# Mutating a nanobody against sirohydrochlorin cobaltochelatase

The starting design is a 124-residue nanobody that modelling cannot place reliably on its target, sirohydrochlorin cobaltochelatase from the Terrabacteria group. All structures here are modelled, and effects on binding are predicted from them rather than measured.

Target sequence: MTKMVYSPRFARELSRVASARVDQKIYDTLDIIEAVPSIGSRNIPRMIQVEFGEGVLKMVVDPFDIFYEYFDALDTVYVYTLVFQRQAR

Starting design: EVQLVESGGRLVRTGGSLRLSCAASGFTSSIILMGWFRQAPGKEREVVAAIIVVSDSTWHADFVKGRFTISRDNAKNTVYLQMNSLKPEDTAVYYCAAEALYYSGGSYNKYLYWGQGTQVTVSS

Predicted complex (target, then binder):
Amino acid sequence: MTKMVYSPRFARELSRVASARVDQKIYDTLDIIEAVPSIGSRNIPRMIQVEFGEGVLKMVVDPFDIFYEYFDALDTVYVYTLVFQRQAR
Amino acid sequence: EVQLVESGGRLVRTGGSLRLSCAASGFTSSIILMGWFRQAPGKEREVVAAIIVVSDSTWHADFVKGRFTISRDNAKNTVYLQMNSLKPEDTAVYYCAAEALYYSGGSYNKYLYWGQGTQVTVSS
Repeated sequence: MTKMVYSPRFARELSRVASARVDQKIYDTLDIIEAVPSIGSRNIPRMIQVEFGEGVLKMVVDPFDIFYEYFDALDTVYVYTLVFQRQAR
Repeated sequence: EVQLVESGGRLVRTGGSLRLSCAASGFTSSIILMGWFRQAPGKEREVVAAIIVVSDSTWHADFVKGRFTISRDNAKNTVYLQMNSLKPEDTAVYYCAAEALYYSGGSYNKYLYWGQGTQVTVSS
């Protein structure tokens, strides 16, 4: 069973989400990532790729992006951060 | 040629400490994860600890509960496992592993490389 690990940065950013509807969409998206870790996009902003490397994946949950990576060796998803989309530009 | 070479496994007493080392060489691709796995005879291999290369974020299995610490030396492409408060149930062959990311044929592929293993034996 795929393990989900959340960085302290992700946890902090998630705590700042004010909308219950957006909050629920984020949780639903994390469930999708758990089920199909490879689903994310590799179309990553340069600054994010510099910070998190070539393996990082993105899922869009408007108005946020979730950045994560899947490590086959551990069968584990590590969720790096949640970024407000205007800040990622 | 890709190589992972473990060292440091030996016989130690219960409550003792041991430091394992793993040197990676020959990689022409991005190593994204390095870690330690272990396997006792007749048991399935299990993950002990891992470190995400780009961020140095670490992960440790619950059964080590702060007794083991993974670390990495960027300059030498070397990962370490500091093992404290050792118990007889920690007896196993410890394997270094590296997951590498390759871009080939228009897509990313992941490959997992294993070392030969180093025996750790914890006596009563």

Numbering runs sequentially along each chain, without an antibody scheme. Each design mutates the running best, initially the starting nanobody, and is compared with it.

## I52D/S55D/E99K

Q: Would you expect I52D/S55D/E99K to destabilise the binder–target complex?

A: Yes, the complex is likely destabilised. CDR2 gains two acids and a CDR3 charge is reversed, but neither design has a dependable pose to explain the decline. The start remains the running best.

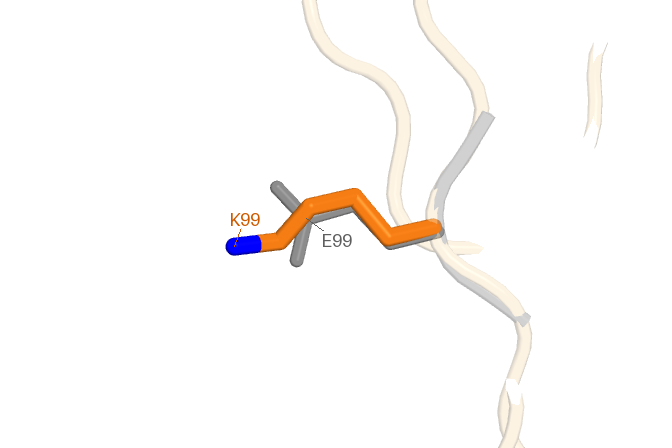
E99K, with the old binder overlaid on the new pose: old side chain gray, new orange, and no target residue (otherwise blue) near enough to draw. In every panel, a dashed line is a polar contact in that particular model; only those that persist from model to model count as bonds in the text.

## I32Y/E99D/L112E

Q: Does I32Y/E99D/L112E compromise recognition of the target?

A: Yes, predicted recognition is compromised. CDR1 gains an aromatic ring, while CDR3 has one acid shortened and another added. Placement stays uncertain, leaving the cause unknown, and the mutations are dropped.

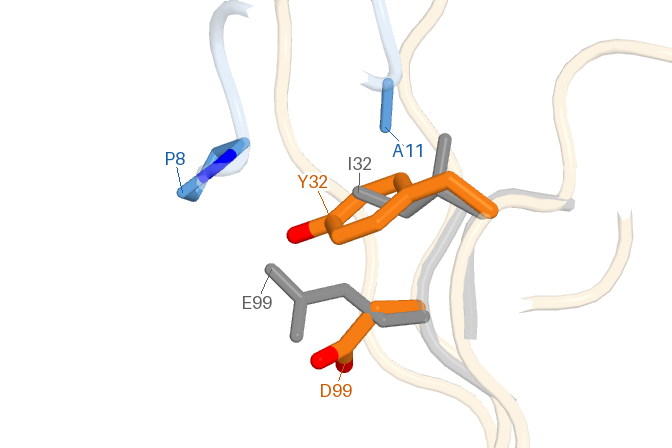
E99D and I32Y near target P8 and A11, with the old binder overlaid on the new pose.

## L33I

Q: Would you tag L33I as better, worse or a tie?

A: Worse, by prediction. Isoleucine keeps this CDR1 position hydrophobic but branches closer to the backbone. Shape may matter, though no trustworthy contacts confirm it. L33 stays.

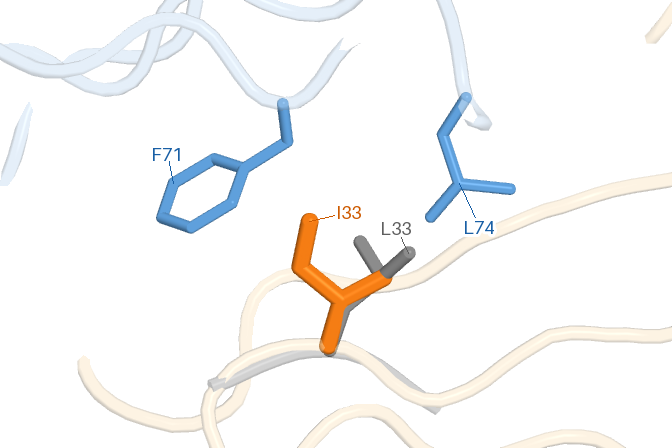
L33I near target F71 and L74, with the old binder overlaid on the new pose.

## S57F

Q: Would you expect S57F to destabilise the complex?

A: No, the complex is likely stabilised. The binder now adopts a well-defined pose, with F57 in CDR2 resting against target strand residues V5 and Y78. The ring plausibly covers a hydrophobic patch that small, polar serine cannot. This becomes the running best.

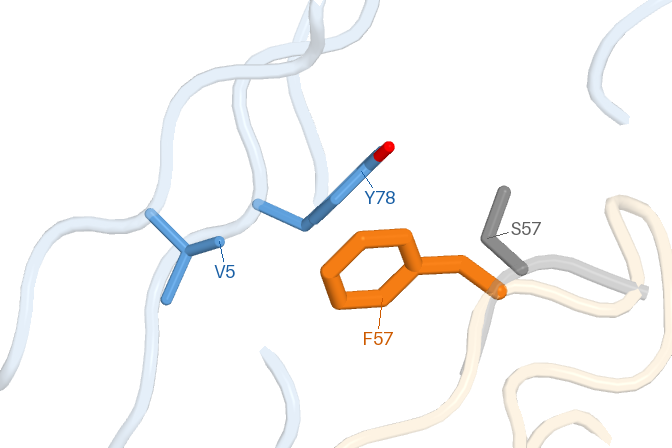
S57F beside target V5 and Y78.

## L33M/W59M/E99H

Q: Does L33M/W59M/E99H compromise recognition?

A: Yes, predicted recognition suffers greatly. Beforehand, binder L33 touches target F71 and L74, and W59 in CDR2 also meets target L74. Binder E99 hydrogen-bonds to the backbone of target D72 and A73, despite the nearby like charge. With all three replaced, the pose becomes unreliable, and no single mutation can be blamed. None is kept.

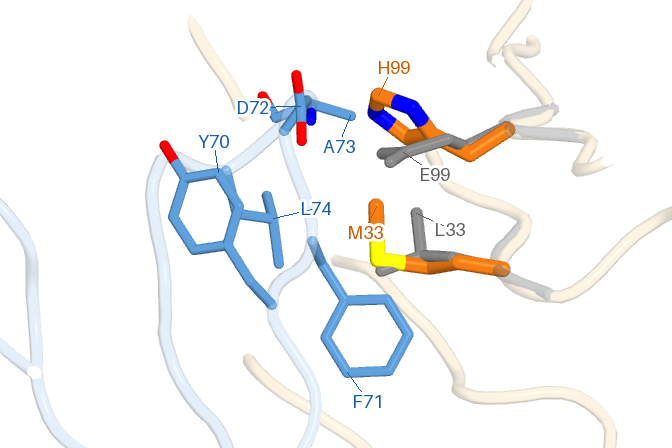
E99H and L33M overlaid on the earlier pose, beside target residues Y70 through L74.

## D56G/Y103P/Y108G

Q: Is D56G/Y103P/Y108G better, worse or a tie?

A: A predicted tie. Neither D56 in CDR2 nor Y103 in CDR3 has a lasting target contact to lose. Glycine at CDR3 position 108 gives up packing against target R42, which seems dispensable here. The running best is unchanged.

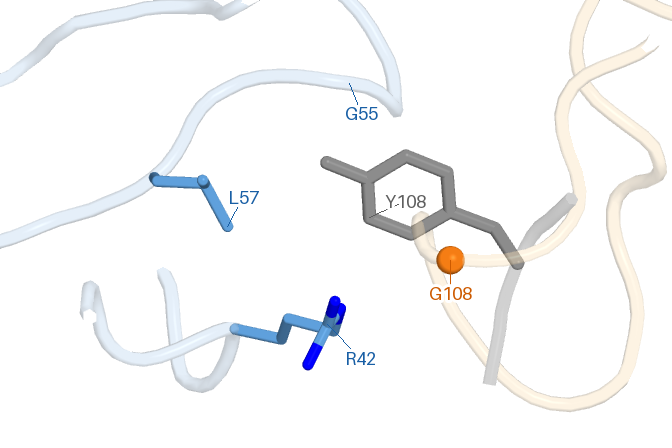
Y108G near target R42, G55 and L57.

## S55V/L112I

Q: Would you expect S55V/L112I to destabilise the complex?

A: No, the complex is likely much more stable. In CDR2, S55 only grazes target Y80, whereas valine nestles among target F52, Y78 and Y80, an aromatic cluster suited to a nonpolar partner. In CDR3, I112 keeps leucine's contact with target A73 and adds target D72. Framework F37 also reaches target A73. Both mutations carry forward, though this comparison cannot divide the credit.

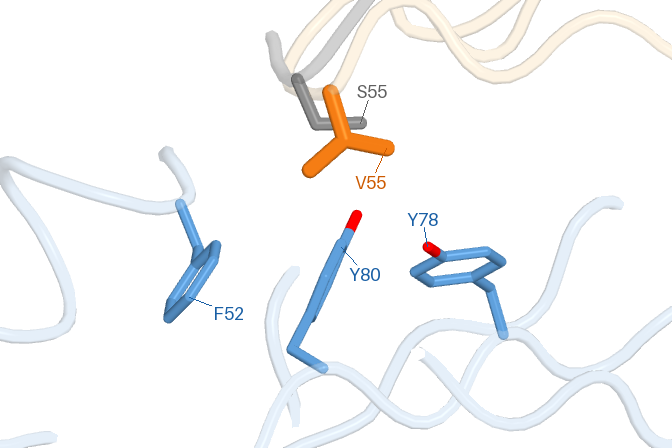
S55V beside target F52, Y78 and Y80.

## L33S/V54I/Y108D

Q: Does L33S/V54I/Y108D compromise recognition?

A: Yes, predicted recognition is severely compromised. Binder S33 scarcely reaches target F71 and L74, and binder F37 and W59 lose their packing. In CDR2, I54 meets target F52 and Y80 as valine does, while binder D108 trades packing for a salt bridge with target R42. Lost hydrophobic contact around position 33 is a plausible cause. The design is discarded.

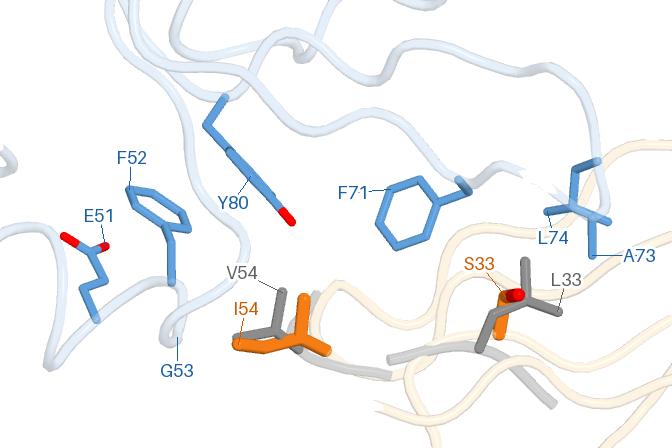
V54I and L33S with target residues including F52, F71, L74 and Y80.

## I32K/Y102S/N109D

Q: Which tag fits I32K/Y102S/N109D: better, worse or tie?

A: Better, by prediction. In CDR1, I32 lies against target F71. Lysine instead forms a salt bridge with target E69 and hydrogen-bonds to the backbone of target F52 and E54. CDR3 positions 102 and 109 make no persistent contact before or after, but their neighbours Y103 and Y108 gain hydrogen bonds to target E54 and R42, respectively. Lysine may drive the gain, though the loop changes could contribute. All three join the running best.

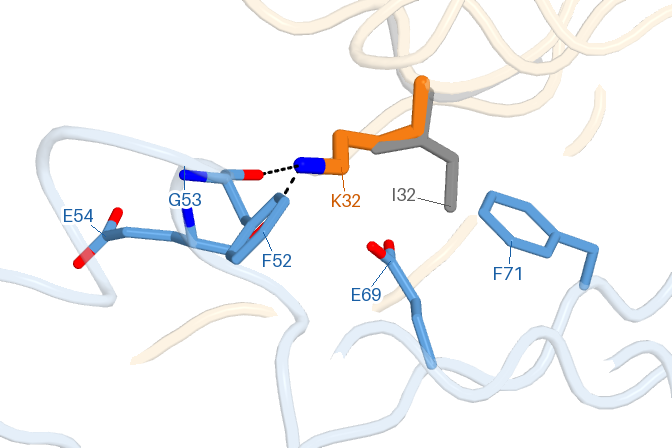
I32K with target F52, G53, E54, E69 and F71.

## V55F

Q: Would you expect V55F to destabilise the complex?

A: Yes, the complex is likely strongly destabilised. Phenylalanine touches the same target residues as valine, F52, Y78 and Y80, so the contacts alone do not explain the drop. Perhaps the ring is too bulky for this cluster. V55 stays.

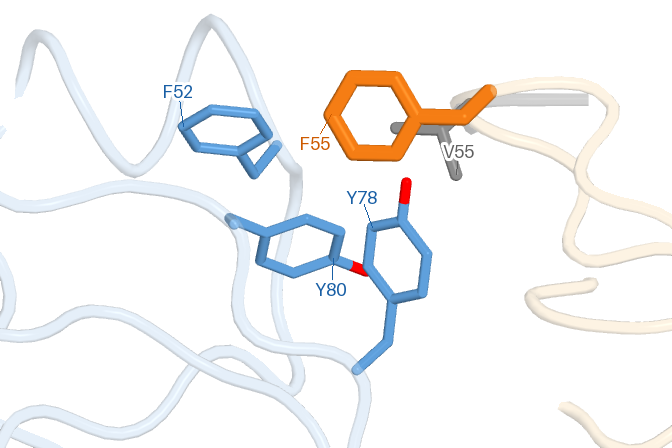
V55F beside target F52, Y78 and Y80.

## K32L/I112Y

Q: Does K32L/I112Y compromise recognition?

A: Yes, predicted recognition falls sharply. Leucine cannot make lysine's salt bridge or hydrogen bonds and merely brushes the target. Binder Y112 gains a hydrogen bond to target D72, but binder E99 loses its hold on target F71 and D72. Either mutation could be costly, and neither is kept.

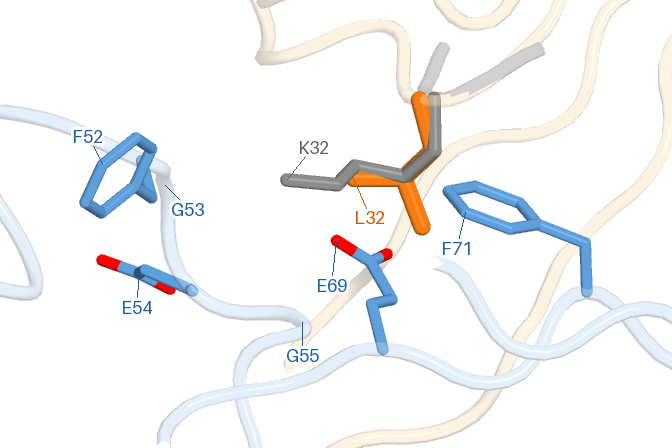
K32L with target residues including F52, E54, E69 and F71.

## F57D/W59M/Y108T

Q: Would you tag F57D/W59M/Y108T as better, worse or a tie?

A: Worse, in the prediction. Binder D57 hydrogen-bonds to target Y78 but no longer covers target V5. Binder M59 keeps target L74 and exchanges target K3 for V5. In CDR3, T108 loses tyrosine's contacts with target R42, E54 and G55, and Y103 releases target E54. These losses apparently outweigh the gains, so the running best stands.

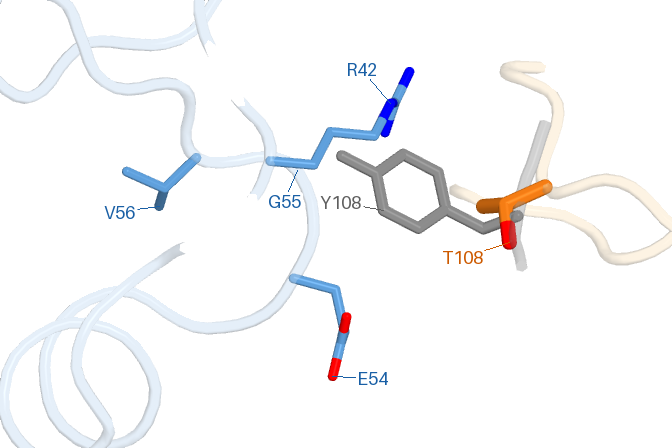
Y108T near target R42, E54, G55 and V56.

## K32N/A50Y/S107Y

Q: Would you expect K32N/A50Y/S107Y to destabilise the complex?

A: Yes, the complex is likely far less stable. Binder N32 hydrogen-bonds to target E69 but lacks lysine's charge and backbone contacts. In CDR2, Y50 meets target L74 as alanine does, yet binder W59 loses that contact, possibly through crowding. In CDR3, Y107 forfeits serine's hydrogen bond to target R42, and binder Y108 also leaves that arginine. Nothing carries forward.

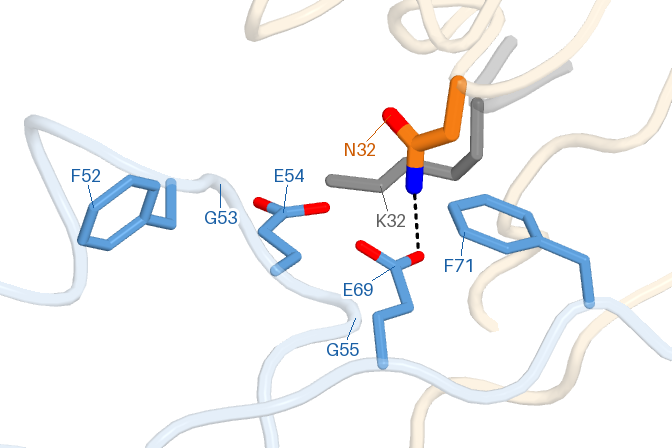
K32N with target residues including F52, E54 and E69.

## L101Q

Q: Is L101Q better, worse or a tie?

A: Far worse, by prediction. L101 in CDR3 lies against target loop residues E54 and G55, whereas glutamine only skims the surface. Binder K32, Y103 and Y108 also lose hydrogen bonding, suggesting that leucine's packing helps position the surrounding polar contacts. L101 stays.

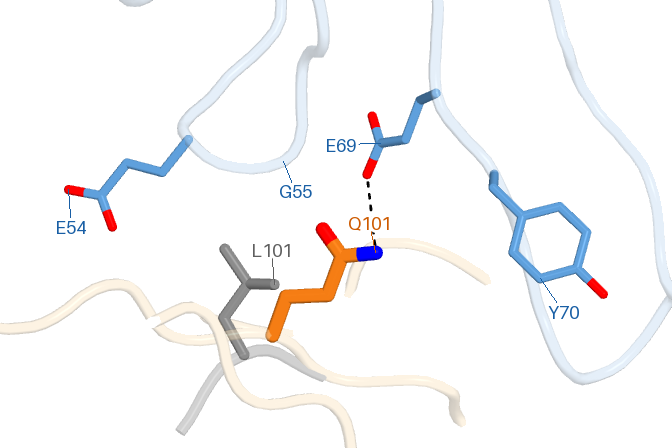
L101Q near target E54, G55, E69 and Y70.

## K32I/F57D

Q: Does K32I/F57D compromise recognition?

A: Yes, predicted recognition is greatly weakened. Binder I32 returns to target F71 without lysine's polar bonds, and binder D57 again leaves target V5. The drop exceeds that of the other F57D design, hinting that lysine matters, although the accompanying mutations differ. Both changes are dropped.

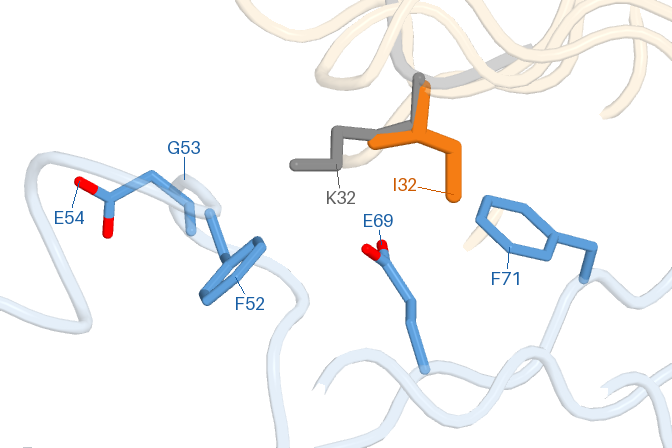
K32I with target F52, G53, E54, E69 and F71.

## K32V/V55Q/L101F

Q: Would you expect K32V/V55Q/L101F to destabilise the complex?

A: Yes, the complex is likely heavily destabilised. Binder V32 swaps lysine's polar bonds for contact with target F71. Polar Q55 retains only target Y80 from the aromatic cluster, while binder F101 still covers target E54 and G55. The losses at positions 32 and 55 seem the likeliest causes. The running best holds.

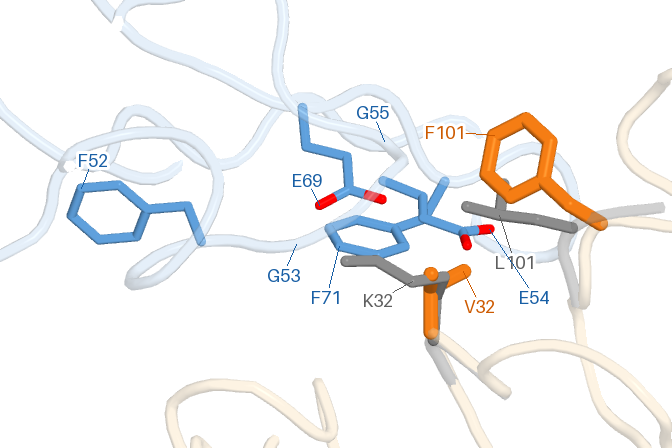
K32V and L101F with target residues including E54, G55, E69 and F71.

## I112L

Q: Does I112L compromise recognition?

A: No, predicted recognition is essentially unaffected. Leucine touches target A73 more lightly than isoleucine, at little apparent cost. Because this reverses half of S55V/L112I, it suggests that S55V supplies most of that gain. I112 is retained.

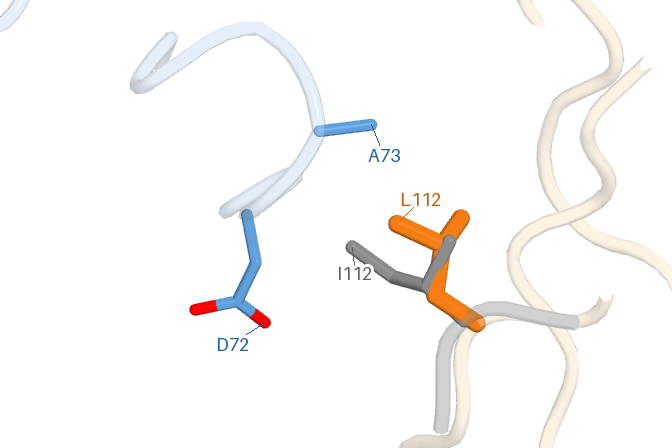
I112L beside target D72 and A73.

## What this target wants

The overall best design carries I32K/S55V/S57F/Y102S/N109D/L112I. It has a confidently modelled interface and is predicted to bind far better than the start.

Final design: EVQLVESGGRLVRTGGSLRLSCAASGFTSSIKLMGWFRQAPGKEREVVAAIIVVVDFTWHADFVKGRFTISRDNAKNTVYLQMNSLKPEDTAVYYCAAEALSYSGGSYDKYIYWGQGTQVTVSS

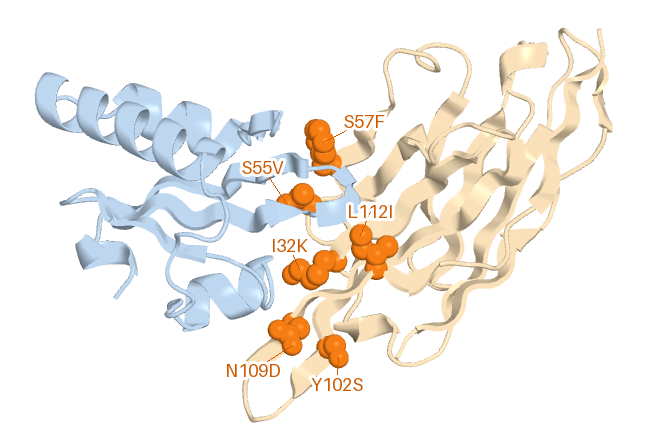
The final complex, with the target pale blue, the binder pale orange and side chains that differ from the start as orange spheres.

The predictions favour a hydrophobic CDR2 against the target's exposed nonpolar side chains. Phenylalanine at binder position 57 covers target V5 and Y78, and compact valine at 55 fits target F52, Y78 and Y80. CDR1 adds leucine at 33 against target F71 and L74, with binder A50 and W59 also meeting that target leucine.

Beside this patch, they favour lysine at binder position 32, reaching target E69 and nearby backbone, although its effect is never isolated. In CDR3, leucine at 101 appears to support the polar contacts around target E54, while binder E99 bonds to the backbone of target D72 and A73. Position 112 accepts isoleucine or leucine.

The predictions disfavour phenylalanine at binder position 55 and glutamine at 101. Combined mutations also argue, less directly, against polar residues at 33 or 55, aspartate at 57 and removing the positive charge at 32.